# Editing a nanobody against an Acinetobacter DUF427 protein

The starting design was a 116-residue nanobody set against a DUF427 domain-containing protein from an unclassified Acinetobacter.

Target: MYSKDYFIKTDERNTPVTIIRDGGIWGAACIHRVYINNKKVFALKPNERATVYLSPQEYEIKVDLAASSFCPYSQVEEMINLEPNSQHTYRIASTLSVNEALQLIKVN

Starting binder: EVKLVESGGGLVQPGGSLRLSCAASGSDSSIDYYGWYRQTPGKQRDLVADILEDGIAGYGDSVKGRFTISRDNTKNTVYLQMNSLKPEDTAVYYCYGWLGFLGEYWGQGTQVTVSS

Predicted structure:
Amino acid sequence: MYSKDYFIKTDERNTPVTIIRDGGIWGAACIHRVYINNKKVFALKPNERATVYLSPQEYEIKVDLAASSFCPYSQVEEMINLEPNSQHTYRIASTLSVNEALQLIKVN
Amino acid sequence: EVKLVESGGGLVQPGGSLRLSCAASGSDSSIDYYGWYRQTPGKQRDLVADILEDGIAGYGDSVKGRFTISRDNTKNTVYLQMNSLKPEDTAVYYCYGWLGFLGEYWGQGTQVTVSS
């Protein structure tokens, strides 16, 4: 079940984090699921993005590819530290590596 | 709200056939991806077969050549034709549908039992 709590800006959760799925080589059937502290939050098609609002603290961001006939399972995890009064943007990029098909790349 | 309802499960003898159906309701858009998964007690759900909106299909190794997935986009329905059934195909079969952003859905499951 997807958590919807993070899409509404609050006094406590006021730090925007935007996650962008690159166009990449994987099609729309290769589901890119995004987790924040192990909670499933949203999934992205190619070139889609979403913005969540978090407290200024440390979080684990995970992205995985659901195991399917159209893409191998893969995941990437990054610890991010959010400073007060900041904004953060990450790209989910595809690679050709058999061991690490995904990267999270900070844009700003 | 999208809801997936499976049907067509039951008891069948080895070598027999069953056809599962999964009807999606409550969606204005066609489902991008359907999957059939199966689960035995105490184990994780395993992919059986999946299919894209344009009909491109994939299969797990243990069912290739015996099972066929298909879809009817006008009825928002996915099917699993199961032929040459074996006792090891006994499981609860779940329909899975994906519609993007927050649109991941599972059915409640239908029991398939292959027993002499």

All structures and binding outcomes were computed, and none was measured. Numbering is sequential along each chain, not by an antibody scheme.

The binder's CDR3 lay along the target strand from Lys40 to Leu44 and reached the target's Tyr2, Lys4, Phe7 and Ile31. CDR1 and CDR2 met the target loops bearing Ala29 and Ser68 to Phe70, and binder Asp32 formed a salt bridge with target Lys45. Each design edited the baseline, the best binder up to that point.

## Tyrosine 59 to asparagine, glycine 100 to phenylalanine

Binder Tyr59 grazed target Ser69, and Gly100 grazed target Ala43 and Lys45. The variant showed poorer predicted binding and had no reliable pose. A ring may not fit where glycine sat, although the edits were not separated.

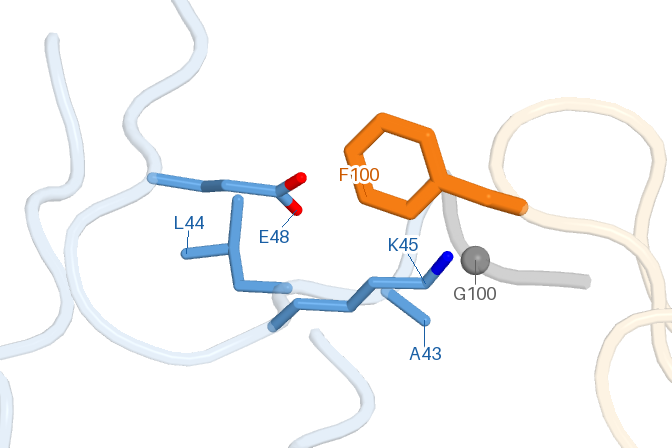
Glycine 100 to phenylalanine near target Ala43, Leu44, Lys45 and Glu48, with the old side chain gray, the new one orange and target residues blue. Each close-up shows one of several predicted models, with close polar atoms joined by dashes; the text goes by what most predictions agree on, which may be fewer bonds.

## Tyrosine 33 to leucine, leucine 52 to threonine, tyrosine 96 to histidine

Binder Tyr33 rested on target Ala29, Ser68 and Phe70, Leu52 on target Ala29 and Phe70, and Tyr96 on target Ile31. Predicted binding was diminished, and the placement was uncertain. Shrinking all three side chains probably removed useful packing.

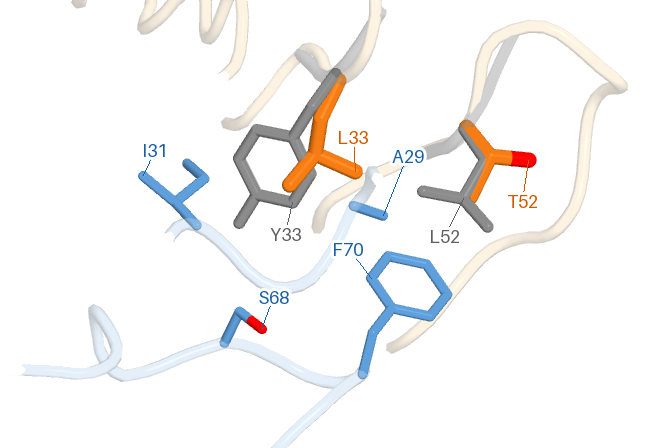
Tyrosine 33 to leucine and leucine 52 to threonine, overlaid on the baseline pose near target Ala29, Ser68 and Phe70.

## Leucine 52 to asparagine, isoleucine 56 to arginine

In CDR2, Leu52 contacted target Ala29 and Phe70, while Ile56 only skimmed Phe70. With these edits, the binder was predicted to hold the target far more firmly. Asn52 and Arg56 both packed against target Phe70. Arginine's long, flat-tipped side chain suits an aromatic face, which may explain the gain, though neither edit was tested alone. Both entered the baseline.

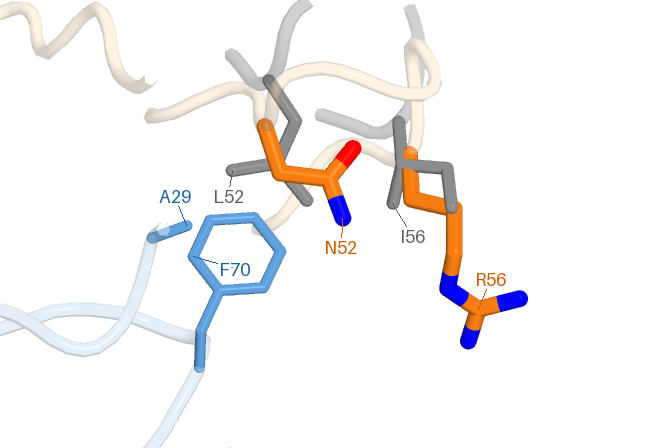
Leucine 52 to asparagine and isoleucine 56 to arginine, with target Ala29 and Phe70.

## Aspartate 50 to proline, leucine 102 to methionine

Binder Asp50 hydrogen-bonded to the side chain and backbone of target Ser69 and touched Phe70. Binder Leu102 lay against target Tyr2, Lys4 and Phe42. The modelled interface bound far worse, with no dependable pose. Proline cannot reproduce aspartate's hydrogen bonds and may distort the strand, but methionine could also have contributed.

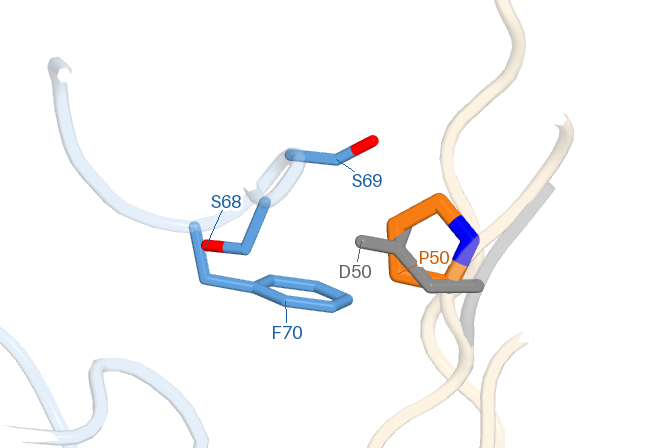
Aspartate 50 to proline, overlaid on the baseline pose near target Ser68, Ser69 and Phe70.

## Aspartate 50 to serine, glutamate 53 to tryptophan, phenylalanine 101 to isoleucine

Binder Asp50 engaged target Ser69, and Glu53 brushed target Ala28 and Ala29. Binder Phe101 nestled among target Phe7, Phe42, Leu44 and Ala50, pairing backbones with Ala43. Owing to these edits, the predicted complex weakened greatly and could not be placed with confidence. Serine's shorter reach and the loss of the ring at 101 were both plausible causes.

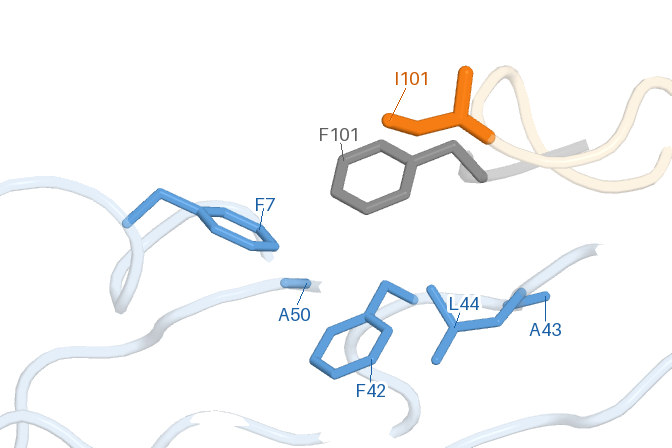
Phenylalanine 101 to isoleucine, overlaid on the baseline pose near target Phe7, Phe42, Leu44 and Ala50.

## Glutamate 53 to methionine

Binder Glu53 made only marginal contact with target Ala28 and Ala29. The variant showed poorer predicted binding. Met53 found no consistent partner, and the contacts did not explain the loss.

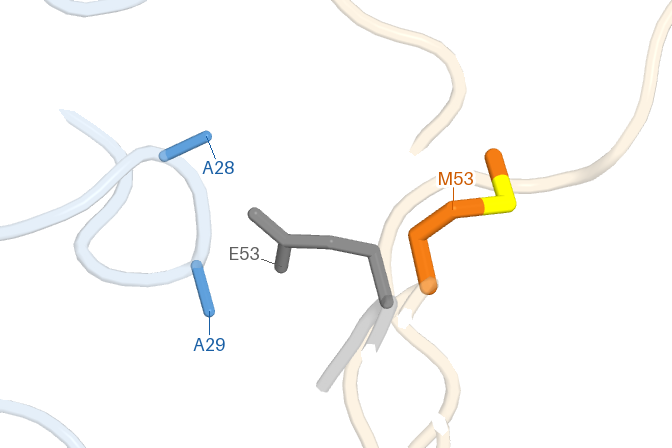
Glutamate 53 to methionine beside target Ala28 and Ala29.

## Isoleucine 51 to phenylalanine, glutamate 104 to phenylalanine

Binder Ile51 scarcely reached target Phe70, while Glu104 lay on target Tyr2 and formed a salt bridge with Lys40. Predicted binding was greatly diminished, and no trustworthy pose emerged. Losing the charge pair may have mattered, as may crowding within the binder at 51.

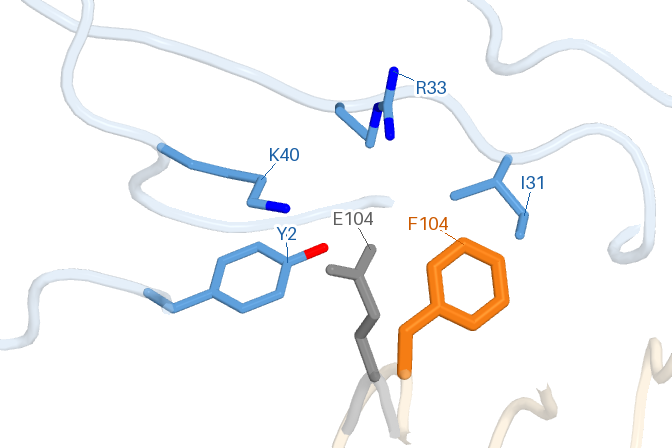
Glutamate 104 to phenylalanine, overlaid on the baseline pose near target Tyr2, Arg33 and Lys40.

## Aspartate 50 to phenylalanine

Binder Asp50 hydrogen-bonded to target Ser69 and packed beside Phe70. With phenylalanine, the binder was predicted to hold the target far less firmly, in no well-defined pose. This isolated edit, consistent with the proline and serine variants, suggested that the serine loop needs a hydrogen-bond acceptor with aspartate's reach.

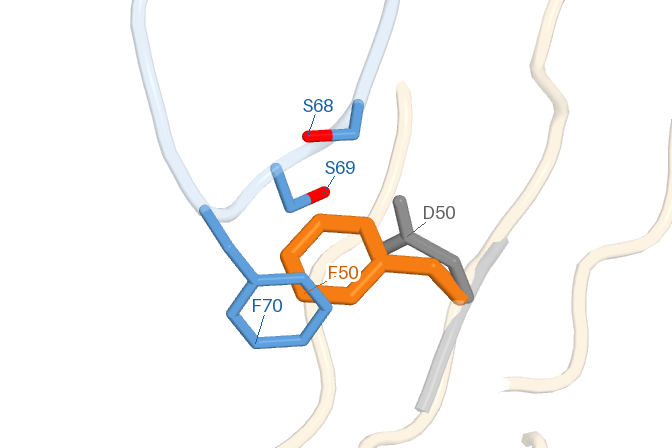
Aspartate 50 to phenylalanine, overlaid on the baseline pose near target Ser68, Ser69 and Phe70.

## Tyrosine 33 to histidine, asparagine 52 to valine, leucine 102 to proline

Binder Tyr33 covered target Ala29, Ser68 and Phe70, Asn52 met target Phe70, and Leu102 met target Tyr2, Lys4 and Phe42. The modelled interface bound worse.

His33 hydrogen-bonded to the backbone of target Ala29 but lost Ser68, while Val52 still touched Phe70. Pro102 traded leucine's packing for a backbone hydrogen bond with target Ala43. Elsewhere, binder Phe101 gained a backbone hydrogen bond to target Glu48 and binder Leu47 reached target Ser69, but binder Tyr96 left target Ile31. The new bonds apparently did not repay the lost packing.

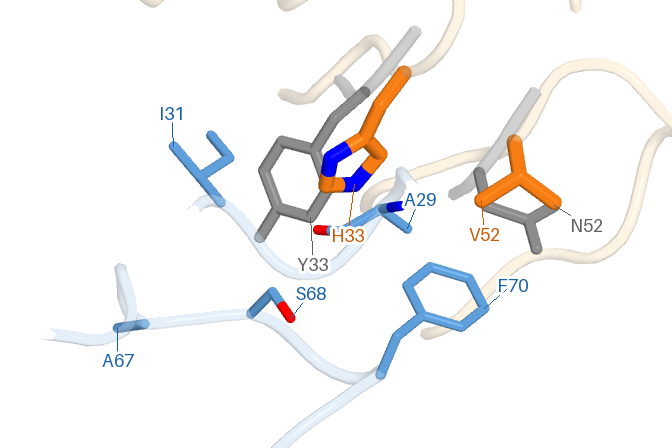
Tyrosine 33 to histidine and asparagine 52 to valine, with target Ala29, Ser68 and Phe70.

## Tyrosine 33 to glutamine, isoleucine 51 to phenylalanine

Binder Tyr33 spanned target Ala29, Ser68 and Phe70, which Ile51 only grazed at Phe70. Owing to these edits, the predicted complex weakened sharply, leaving the pose unresolved. Glutamine lacks tyrosine's broad ring, but Phe51 had appeared in an earlier large loss, so either could have been responsible.

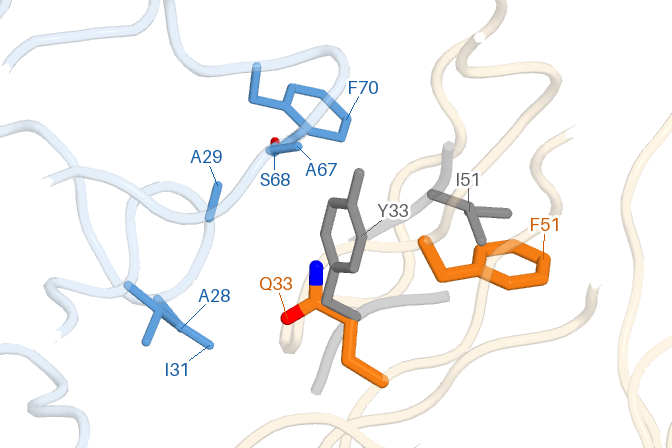
Tyrosine 33 to glutamine and isoleucine 51 to phenylalanine, with target Ala29, Ser68 and Phe70.

## Leucine 99 to alanine

In CDR3, Leu99 lightly touched target Lys45. The variant showed better predicted binding and became the baseline. Ala99 remained just as peripheral, and binder Phe101 lost its packing on target Leu44, so the contacts did not account for the gain. A smaller residue may have let the loop settle more easily.

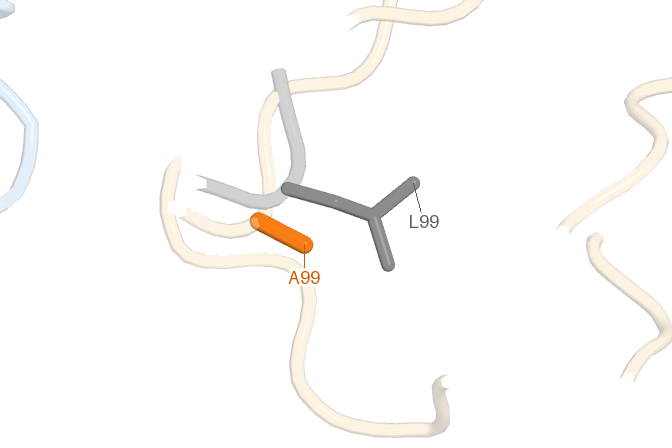
Leucine 99 to alanine, with no target residue near enough to be drawn.

## Isoleucine 51 to serine, glycine 100 to methionine

Binder Ile51 skimmed target Phe70, and Gly100 skimmed target Ala43 and Lys45. Predicted binding was greatly diminished, without a reliable placement. Serine may have weakened the packing that supports CDR2, or methionine may have hindered a CDR3 shape that glycine allows.

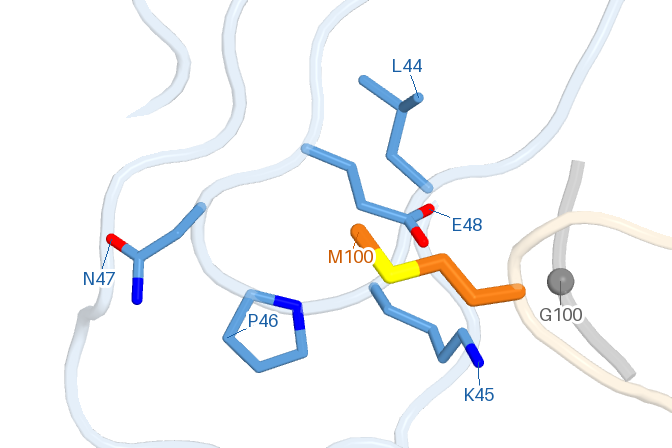
Glycine 100 to methionine, overlaid on the baseline pose near target Leu44 to Glu48.

## Tyrosine 96 to leucine

Binder Tyr96 packed against target Ile31. With leucine, the binder was predicted to hold the target less firmly. Leu96 made no lasting contact, probably being too short to reach. Binder Leu102 also lost target Tyr2, and a new salt bridge from binder Glu104 to target Arg33 did not compensate.

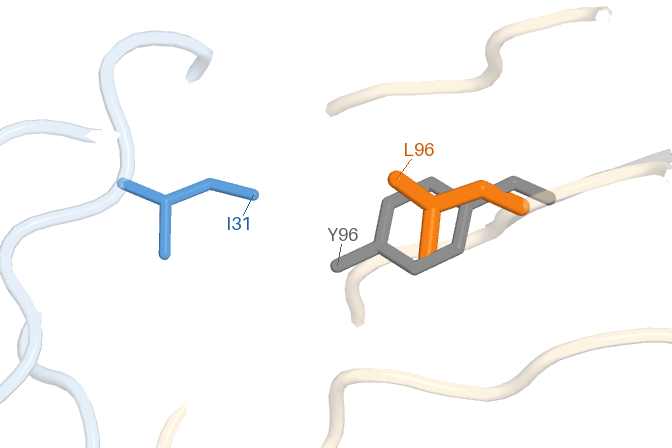
Tyrosine 96 to leucine beside target Ile31.

## Serine 30 to threonine, aspartate 54 to serine, leucine 102 to tryptophan

Binder Ser30 brushed target Lys45, Asp54 had no regular partner, and Leu102 now lay against target Tyr2, Lys4, Phe7 and Phe42. The modelled interface bound better, and all three edits were kept.

Trp102 retained leucine's partners and added a hydrogen bond to the backbone of target Val41, while binder Phe101 regained target Leu44. Neither Thr30 nor Ser54 made stable contact. Tryptophan, with a wide ring and a hydrogen-bond donor, was the likeliest contributor, although it was not isolated.

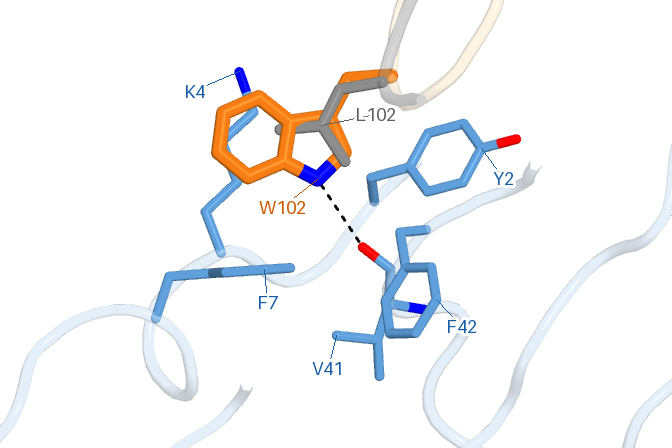
Leucine 102 to tryptophan among target Tyr2, Lys4, Phe7, Val41 and Phe42.

## Tyrosine 33 to glutamine, glycine 100 to isoleucine

Binder Tyr33 rested on target Ala29, Ser68 and Phe70, and Gly100 passed close to target Ala43 and Lys45. Owing to these edits, the predicted complex weakened greatly, and its geometry was uncertain. Both positions had featured in earlier losses, so the missing ring and the added bulk were each suspect.

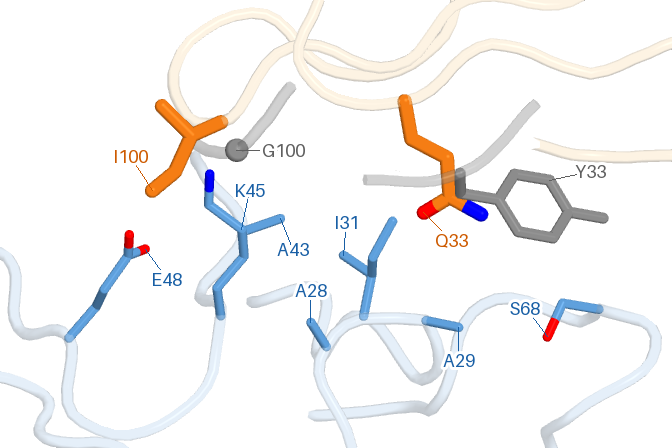
Tyrosine 33 to glutamine and glycine 100 to isoleucine, with target Ala29, Ala43, Lys45 and Ser68.

## Asparagine 52 to leucine, tryptophan 98 to lysine, tryptophan 102 to phenylalanine

Binder Asn52 touched target Phe70, and Trp98 lay across target Ile31, Ala43, Leu44 and Lys45. Binder Trp102 packed on target Tyr2, Lys4, Phe7 and Phe42 and hydrogen-bonded to Val41. The variant showed far poorer predicted binding, with no dependable pose. Lysine put a positive charge where a ring had met target Lys45, and phenylalanine lacks tryptophan's donor. Either change, or the return to Leu52, could have contributed.

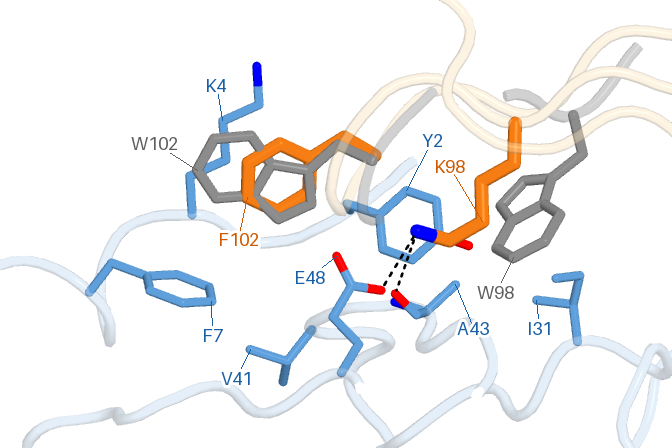
Tryptophan 98 to lysine and tryptophan 102 to phenylalanine, with target Phe7, Ile31, Val41 and Ala43.

## The resulting binder and what the target favored

The best design carried Thr30, Asn52, Ser54, Arg56, Ala99 and Trp102. It was predicted to bind far better than the starting design, with a confidently modelled interface.

Final binder: EVKLVESGGGLVQPGGSLRLSCAASGSDSTIDYYGWYRQTPGKQRDLVADINESGRAGYGDSVKGRFTISRDNTKNTVYLQMNSLKPEDTAVYYCYGWAGFWGEYWGQGTQVTVSS

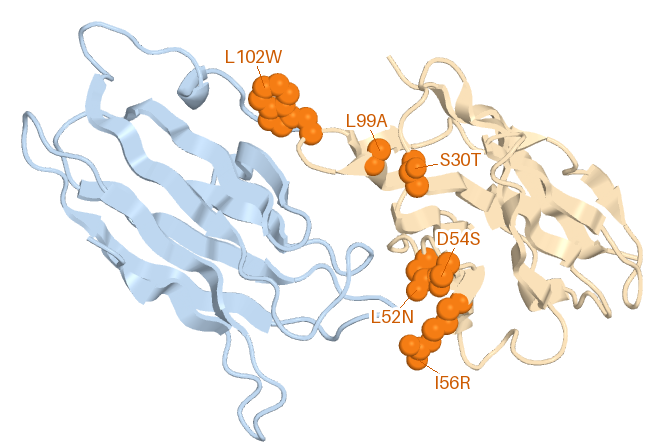
The final complex, with the target pale blue, the binder pale orange and side chains differing from the start as orange spheres.

The predictions favored large aromatic residues in CDR3: Tyr96 and Trp98 on target Ile31, and Phe101 and Trp102 around target Phe7 and Phe42, with hydrogen bonds to the target backbone at Ala43 and Val41. At the target's Ser69 and Phe70, they favored binder Asp50 as a hydrogen-bond acceptor, with Tyr33, Asn52 and Arg56 against the ring. Acidic binder residues at 32 and 104 paired with target Lys45 and Lys40, and alanine was preferred to leucine at binder position 99.

Single edits argued against phenylalanine at binder position 50, methionine at 53 and leucine at 96. Less directly, combined edits argued against replacing binder Tyr33, Ile51, Trp98, Phe101 or Glu104, or adding bulk at Gly100.